Designing a minibinder against a Steinernema C-type lectin domain

Our target is a C-type lectin domain-containing protein from Steinernema, or possibly one domain of it: MPTKVDFIVADRTCKFSGSNLVSVTSYQDKNVLKEIVQSLHSLDDSVEHVWVGGYNFLEYGHWKWTDGTKFNVDVPQSPGFNCLSFDFKEETLLPTECFRNQAFVCARRGSNVTSTNAGSARYFQAILQF

We start from this 63-residue minibinder: MLRRQTMRSENYRVEAVEGTEAEVAAVLAEAEADPNAEILSRGEADGEYWALIYYDDDDDDDQ

Structure prediction before any mutation:
């Protein structure tokens, strides 16, 4: 079953495993993420949103990715909803209350891809409880 | 000017900071020296620096 925790615990969990909460900067990222969350949903049909690494804690601040990637995606301001989820059905990034318990997706970089930019490939994964 | 926001849960708190390179570097140095702190995230964009720092609030200590 997918592990469900608040945003900060999710971020720390990814980091303990050598990864970060996923940053979503392209349609390809969304497509991969949709496939993963669809699989989580098949295991637990209450999973419709997952934490991704976006946050915006400062008043009138900017959204940031916990992995340090430059944030360049438009996300609506939503006071009180300072953390970012991915809705796999709508394929959208959704401001969300940070203490909500949700499943989450981590990403890490690897070097075993066949592309000419081999060192920049990312592997997305969810954390499961049995 | 250094901007700062704390978010607190029952079991932890986090501090988000944003400011100049020197301001944020000072906060990060304090966090690196603090055994109860963990730097979760750091970065920069357009000349502005930022960090997110986790503090373990279970000084179980004595409760």
């Amino acid at each position: 079953m997918p592990t469900k925790v608040d945003f900060i615990v999710a971020d720390r969990t990814c980091k303990f495993s050598g990864s970060n909460l996923v940053s979503v900067t392209s349609y390809q990222d969304k497509n991969v993420l949709k496939e993963i969350v669809q699989s989580l949903h098949s295991l637990d049909d209450s999973v419709e949103h997952v934490w991704v690494g976006g946050y915006n804690f400062l008043e009138y601040g900017h959204w940031k990715w916990t992995d340090g990637t430059k944030f360049n995606v438009d996300v609506p301001q939503s006071p009180g909803f300072n953390c970012l989820s991915f809705d796999f059905k709508e394929e959208t990034l959704l401001p969300t209350e940070c203490f909500r318990n949700q499943a989450f997706v981590c990403a890490r970089r690897g070097s075993n891809v066949t592309s000419t930019n081999a060192g920049s490939a990312r592997y997305f994964q969810a954390i499961l409880q049995f | 000017m250094l901007r700062r926001q704390t978010m607190r849960s029952e079991n932890y708190r986090v501090e988000a900071v944003e400011g100049t390179e020197a301001e944020v570097a000072a906060v990060l140095a304090e966090a690196e020296a603090d055994p109860n702190a963990e730097i979760l995230s750091r970065g920069e964009a357009d000349g502005e620096y930022w960090a997110l720092i986790y503090y373990d609030d279970d000084d179980d200590d004595d409760q």

The binder meets the site with four strands. Its Met7, Tyr12, Val14, Leu40 and Tyr54 gather around Ile8 on a target helix, and its Glu38 pairs with Arg12 on that helix. Its Ala16, Glu18, Trp50 and Leu52 face a target loop region carrying Tyr55, Phe57, Leu58 and Lys64. All structures here are models, and every effect on binding is an estimate that no experiment has tested. Each round applies several swaps to the running best, and swaps always name binder residues.

Round 1. We begin with p.Gln5Val, p.Thr6Val and p.Trp50Phe. Gln5 grazes target Phe57 and Leu58, Thr6 has no lasting partner, and Trp50 rests against target Tyr55, Lys64 and Gly68. The set is computed to be strongly unfavorable. No reliable binding arrangement emerges, so we have no new contacts to read and cannot single out a cause.

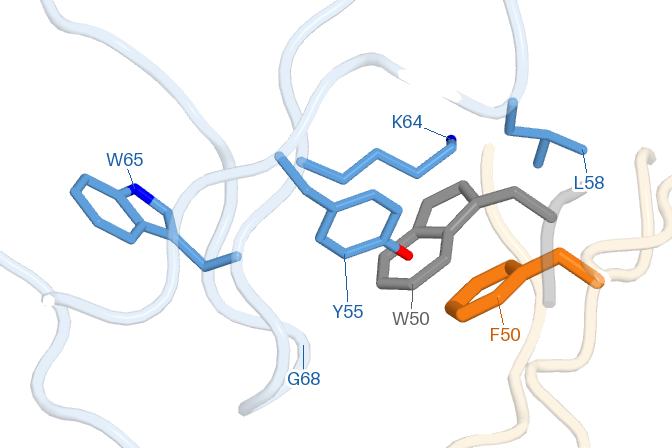
The p.Trp50Phe swap near target Tyr55, Lys64 and Gly68, with the old side chain gray, the new one orange and target residues blue. These views use one predicted model apiece and draw its polar contacts as dashes; the text goes by what most predictions agree on, which may be fewer bonds.

Round 2. Next come p.Arg3Asn, p.Leu40Gln, p.Trp50Tyr and p.Tyr54Leu. Arg3 brushes the target's Leu58 loop, Trp50 lies against target Tyr55 and Lys64, and Leu40 and Tyr54 both cover target Ile8 and Arg12. The computed effect is unfavorable. The binder shifts, and Asn3 and Tyr50 hydrogen-bond to the target backbone at Leu58 and Thr66, respectively. But Gln40 keeps only target Ile8, and Leu54 has no steady partner. Thinner coverage of the helix may outweigh the new bonds.

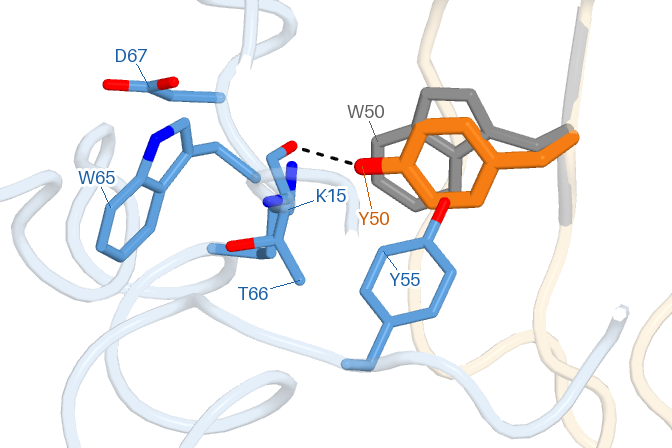
The p.Trp50Tyr swap near target Tyr55, Trp65 and Thr66, with the old binder laid onto the new pose.

Round 3. Here we try p.Arg3Ala and p.Glu38Leu. Arg3 skims target Leu58, Tyr60 and Gly61, while Glu38 forms a salt bridge with target Arg12. This pair is computed to be unfavorable. Ala3 meets target Leu58 and Leu38 finds target Phe16, but the Arg12 bridge is gone, and binder Trp50 loses target Tyr55 and Gly68. The nonpolar gains may not repay those losses.

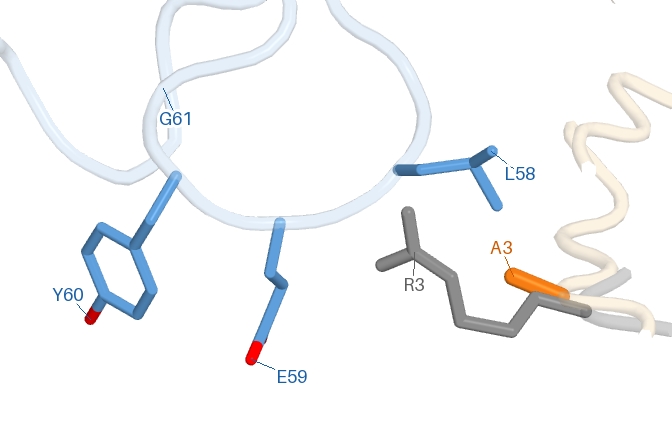
The p.Arg3Ala swap beside target Leu58, Glu59, Tyr60 and Gly61.

Round 4. The swaps are p.Arg3Met, p.Arg8Phe, p.Val17Met and p.Glu18Leu. The first three positions touch the target only lightly, whereas Glu18 lies against target Leu58 and bridges to target Lys64. The result is computed to be strongly unfavorable, and the model cannot place the binder with confidence. Removing that charge pair could contribute, though three other swaps accompany it.

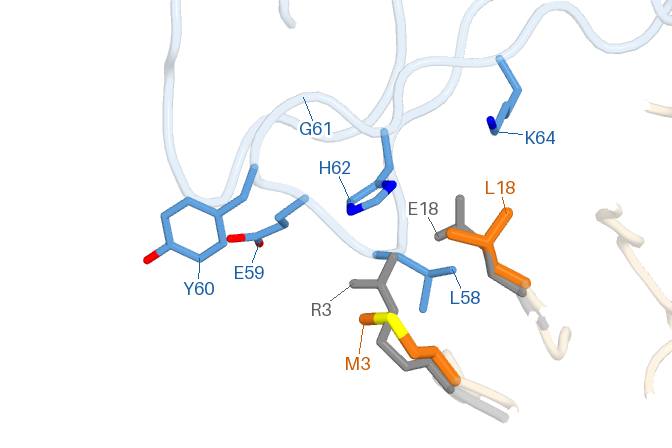
The p.Glu18Leu and p.Arg3Met swaps near target Leu58, Glu59 and Lys64.

Round 5. Now take p.Val14Met and p.Trp50Gln. Val14 sits against target Ile8, and Trp50 spreads across target Tyr55, Lys64 and Gly68. Together they are computed to be highly unfavorable, leaving no dependable complex. Methionine may crowd the space beside Ile8, and glutamine offers no aromatic face to the loop.

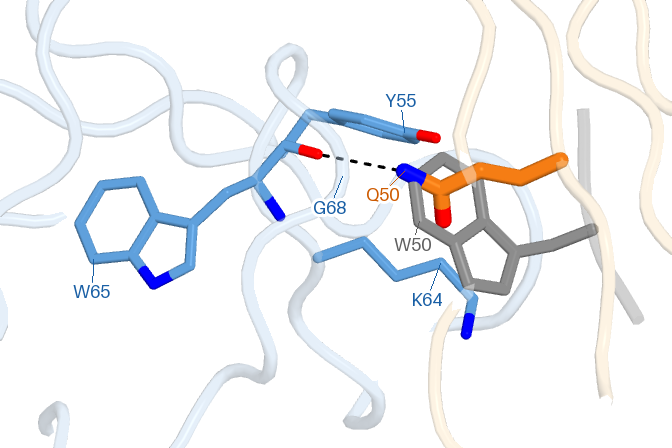
The p.Trp50Gln swap near target Tyr55, Lys64, Trp65 and Gly68.

Round 6. This round combines p.Val14Ile, p.Glu18Arg, p.Leu40Arg and p.Arg42Gln. Val14 and Leu40 touch target Ile8, Leu40 also meets target Arg12 and Lys15, Glu18 pairs with target Lys64, and Arg42 grazes target Gly68. The computed outcome is strongly unfavorable, with the binder's position unresolved. Repulsion is plausible, since both new arginines would face positive target side chains.

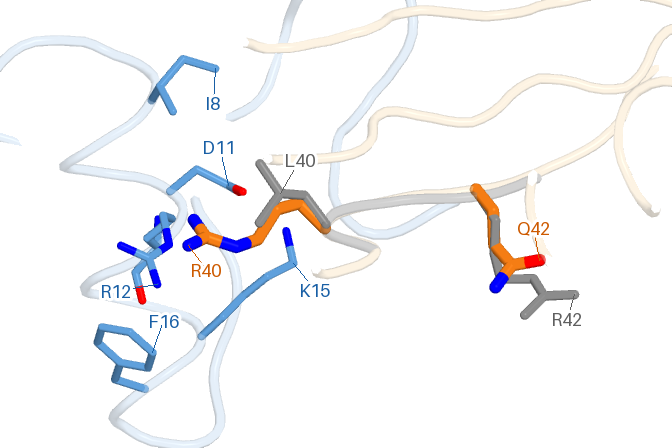
The p.Leu40Arg and p.Arg42Gln swaps near target Ile8, Arg12 and Lys15, with the variant laid onto the earlier pose.

Round 7. Consider p.Glu18Met, p.Glu38Arg and p.Tyr54Glu. The two glutamates pair with target Lys64 and Arg12, respectively, and Tyr54 covers target Ile8 while hydrogen-bonding to Arg12. The combination is computed to be very unfavorable. No trustworthy arrangement appears, perhaps because two salt bridges and an aromatic contact are removed at once.

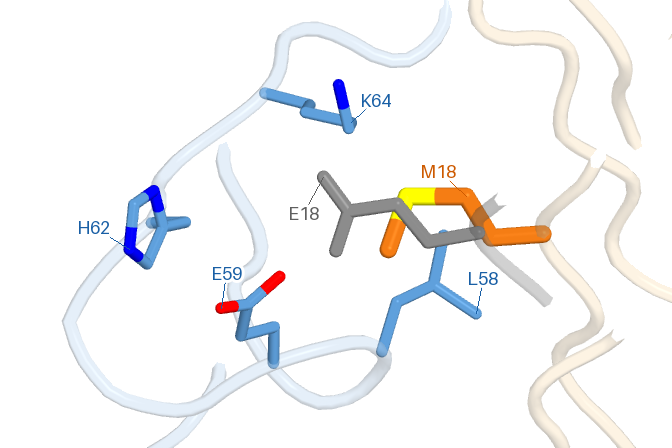
The p.Glu18Met swap near target Leu58, Glu59, His62 and Lys64.

Round 8. We turn to p.Met7Leu, p.Leu40Lys and p.Leu52Gln. Met7 nestles among target Ile8, Phe57, Cys98 and Phe99, Leu40 lies along the target helix, and Leu52 meets target Tyr55 and Phe57. These swaps are computed to be strongly unfavorable, and the docking becomes uncertain. Glutamine probably suits the aromatic patch poorly, and lysine brings positive charge toward target Arg12 and Lys15.

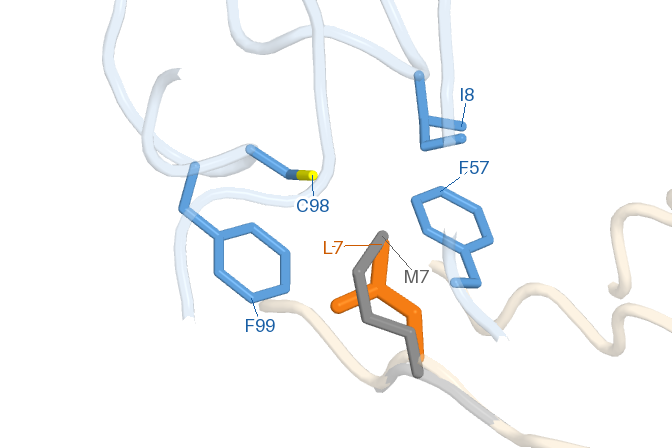
The p.Met7Leu swap among target Ile8, Phe57, Cys98 and Phe99, with the variant laid onto the earlier pose.

Round 9. The set is p.Gln5Val, p.Asn11Asp, p.Ser41Asn and p.Ala45Glu. Gln5 brushes target Phe57 and Leu58, Ser41 hydrogen-bonds to the backbone of target Thr66, and Asn11 and Ala45 have no steady partners. It is computed to be favorable and becomes the running best. Asn41 keeps the Thr66 bond and adds one to target Asp11, Val5 settles against target Leu58, and Glu45 reaches target Lys70, while binder Asp11 stays free. Elsewhere, binder Arg3 pairs with target Glu59, and binder Tyr54 loses its hydrogen bond to target Arg12. The longer polar side chains may help, but the credit belongs to the set.

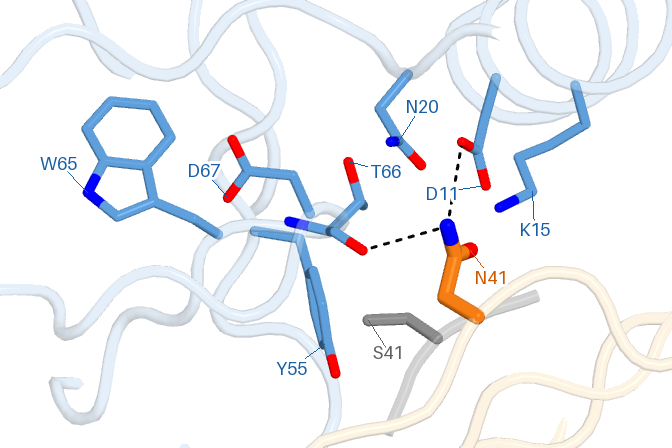
The p.Ser41Asn swap near target Asp11, Lys15 and Thr66.

Round 10. On that design we make p.Ser9Ile, p.Asp46Ser, p.Leu52Phe and p.Tyr54Val. Ser9 touches target Phe99, Asp46 bridges to target Lys70, Leu52 meets target Tyr55 and Phe57, and Tyr54 covers target Ile8 and Arg12. The effect is computed to be strongly unfavorable, without a credible placement. Phenylalanine may be too bulky at 52, and valine too short at 54.

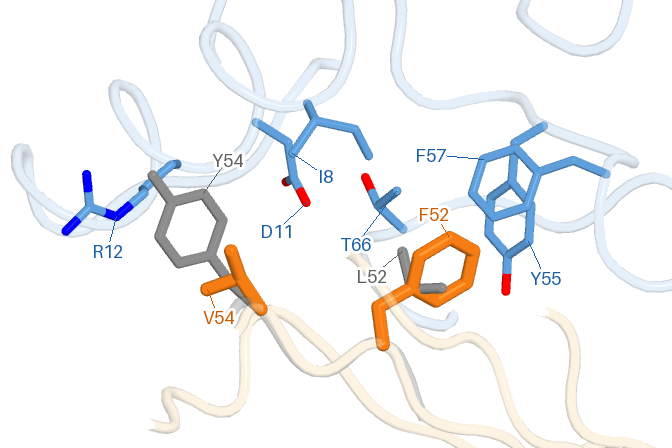
The p.Leu52Phe and p.Tyr54Val swaps near target Ile8, Arg12, Tyr55 and Phe57, with the variant laid onto the earlier pose.

Round 11. Next are p.Val5Glu, p.Thr6Tyr, p.Leu40Phe and p.Asn41Thr. Val5 touches target Leu58, Thr6 is free, Leu40 meets target Arg12 and Lys15, and Asn41 links target Asp11 and Thr66. Computation rates this strongly unfavorable and gives no reliable complex. Threonine may lack asparagine's reach, while the ring at 40 could crowd the helix.

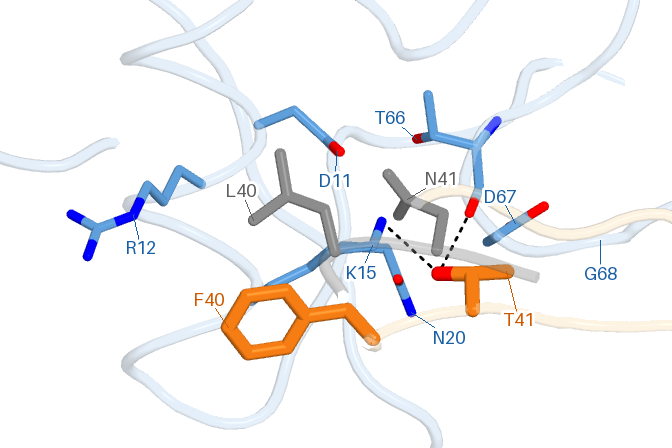
The p.Asn41Thr and p.Leu40Phe swaps near target Asp11, Arg12, Lys15 and Thr66.

Round 12. We pair p.Val14Ala with p.Trp50Phe. Val14 contacts target Ile8, and Trp50 now lies along target Lys64, Trp65 and Thr66. The pair is computed to be favorable, and both swaps enter the running best. Ala14 still touches Ile8, Phe50 keeps Lys64, and binder Leu52 now reaches Ile8 too. Smaller side chains may let the surfaces settle together, although several contacts lapse, including binder Asn41's bond to target Asp11. Notice that p.Trp50Phe also appears in round 1, so its company evidently matters.

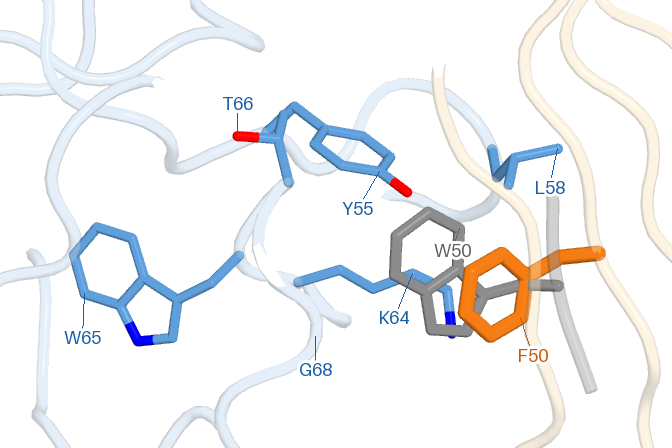
The p.Trp50Phe swap near target Lys64, Trp65 and Thr66.

Round 13. Now come p.Met1Gly, p.Leu28Ile and p.Asp57Ala, two in binder loops and one in its helix. None of the old residues holds a steady target contact. The trio is computed to be favorable and is carried forward. The new residues have no steady contacts either, but binder Asn41 gains hydrogen bonds to target Asp11 and Lys15, and binder Glu18 leaves target Leu58. Any benefit appears indirect, and the contacts do not show how it arises.

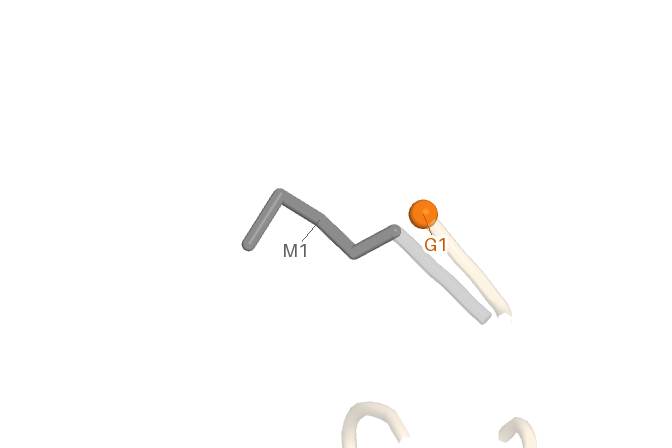
The p.Met1Gly swap, with no target residue close enough to be drawn.

Round 14. We try p.Asp11Gly, p.Glu18Asp, p.Asn41Ser and p.Tyr54Arg. Binder Asp11 is free, Glu18 sits near the like-charged target Glu59, Asn41 bonds to target Asp11 and Lys15, and Tyr54 covers target Ile8 and Arg12. The outcome is computed to be highly unfavorable, and the binding arrangement is uncertain. Serine may fall short of asparagine's partners, and Arg54 could repel target Arg12.

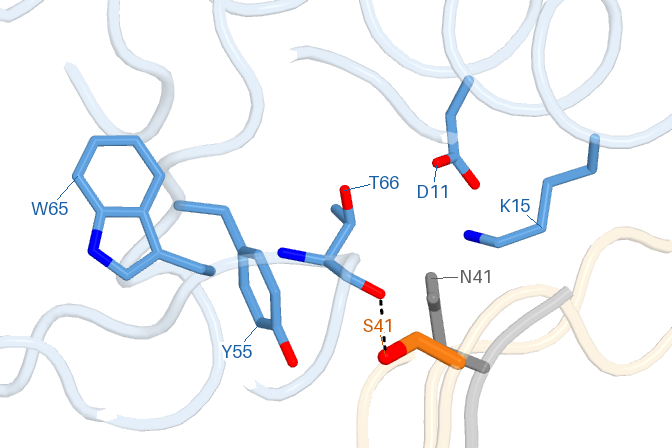
The p.Asn41Ser swap near target Asp11, Lys15 and Thr66.

Round 15. The swaps are p.Arg3Lys, p.Leu40Phe and p.Glu45Lys. Arg3 bonds to the backbone of target Leu58 and pairs with target Glu59, Leu40 meets target Arg12 and Lys15, and Glu45 engages target His62 and Lys64. This is computed to be strongly unfavorable, with no well-defined complex. The charge reversal is a natural suspect, because it would set lysine against lysine.

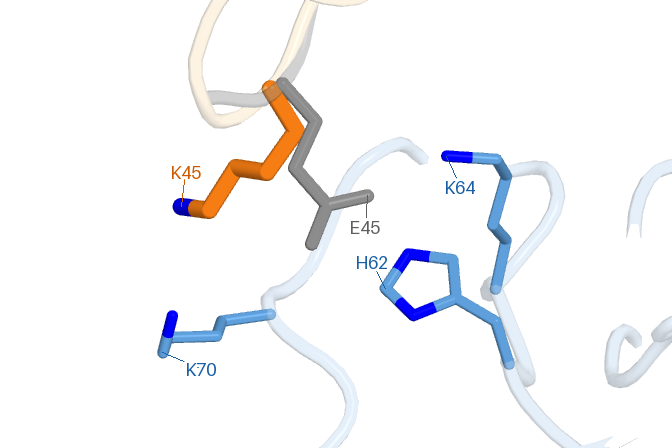
The p.Glu45Lys swap near target His62, Lys64 and Lys70, with the variant laid onto the earlier pose.

Round 16. Take p.Asn41Ser and p.Glu45Asp. Asn41 hydrogen-bonds to target Asp11 and Lys15, while Glu45 hydrogen-bonds to target His62 and bridges to Lys64. Their computed effect is strongly unfavorable. Ser41 only grazes target Lys15 and Thr66, and Asp45 scarcely reaches Lys64. Both remain polar and aspartate keeps the charge, so the likely problem is length.

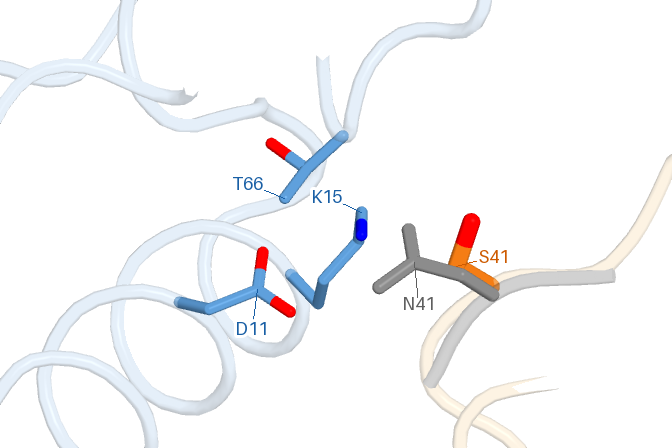
The p.Asn41Ser swap beside target Asp11, Lys15 and Thr66.

Round 17. Here we make p.Thr6Val and p.Phe50Trp. Thr6 has no steady partner, and Phe50 rests on target Lys64. The pair is computed to be unfavorable. Val6 stays free, Trp50 touches target Lys64 and Thr66, and binder Glu18 regains its Lys64 bridge, but binder Asn41 loses its bond to target Lys15. The larger ring may disturb that bond, although valine, also present in round 1, could be responsible for the decline.

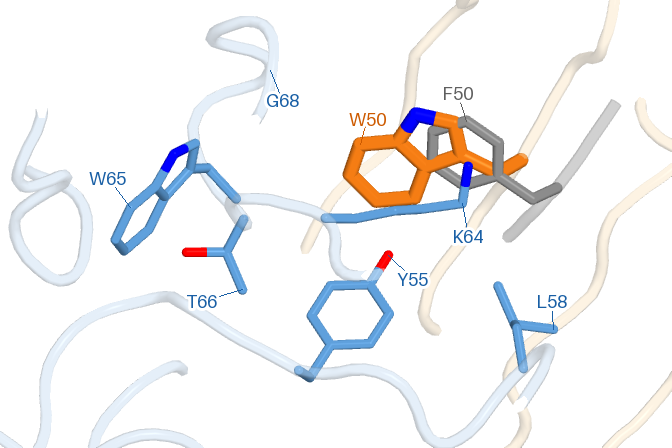
The p.Phe50Trp swap near target Lys64, Trp65 and Thr66.

The overall best is the round 13 design, which carries the swaps of rounds 9, 12 and 13. It has a confidently modeled interface and is computed to be far more favorable than the start: GLRRVTMRSEDYRAEAVEGTEAEVAAVIAEAEADPNAEILNRGEEDGEYFALIYYDADDDDDQ

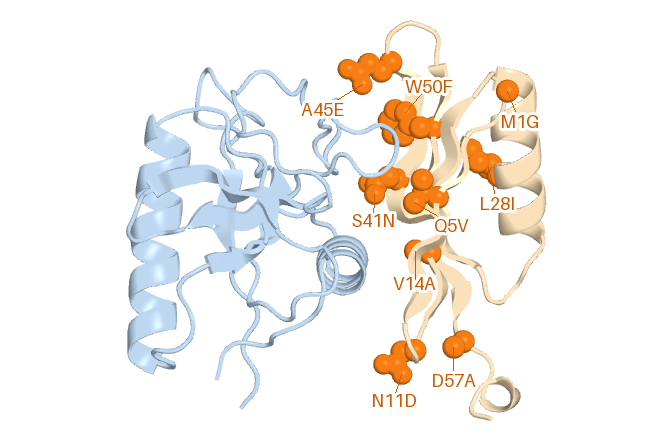
The final complex, with the target pale blue, the binder pale orange and side chains that differ from the start as orange spheres.

So what does this target want? No swap is tested alone, but the predictions favor a close-fitting, largely nonpolar patch over target Ile8 and Phe57. The binder supplies it with Met7, Tyr12, Leu52 and Tyr54, small alanines at 14 and 16, and Leu40 alongside against target Arg12. At binder position 50, the favored side chain is phenylalanine, resting on target Lys64.

Around that patch, the predictions favor polar side chains with enough reach. Binder Asn41 spans target Asp11 and Lys15, binder Glu38 pairs with target Arg12, binder Glu45 meets target His62 and Lys64, and binder Arg3 pairs with target Glu59.

They disfavor sets that aim positive charge at target Arg12, Lys15 or Lys64, enlarge binder position 14, or shorten 41 and 45. Every set replacing binder Leu40 or Tyr54 is also computed to be unfavorable. The same holds for binder Glu18, so its closeness to target Glu59 is not reason enough to remove it.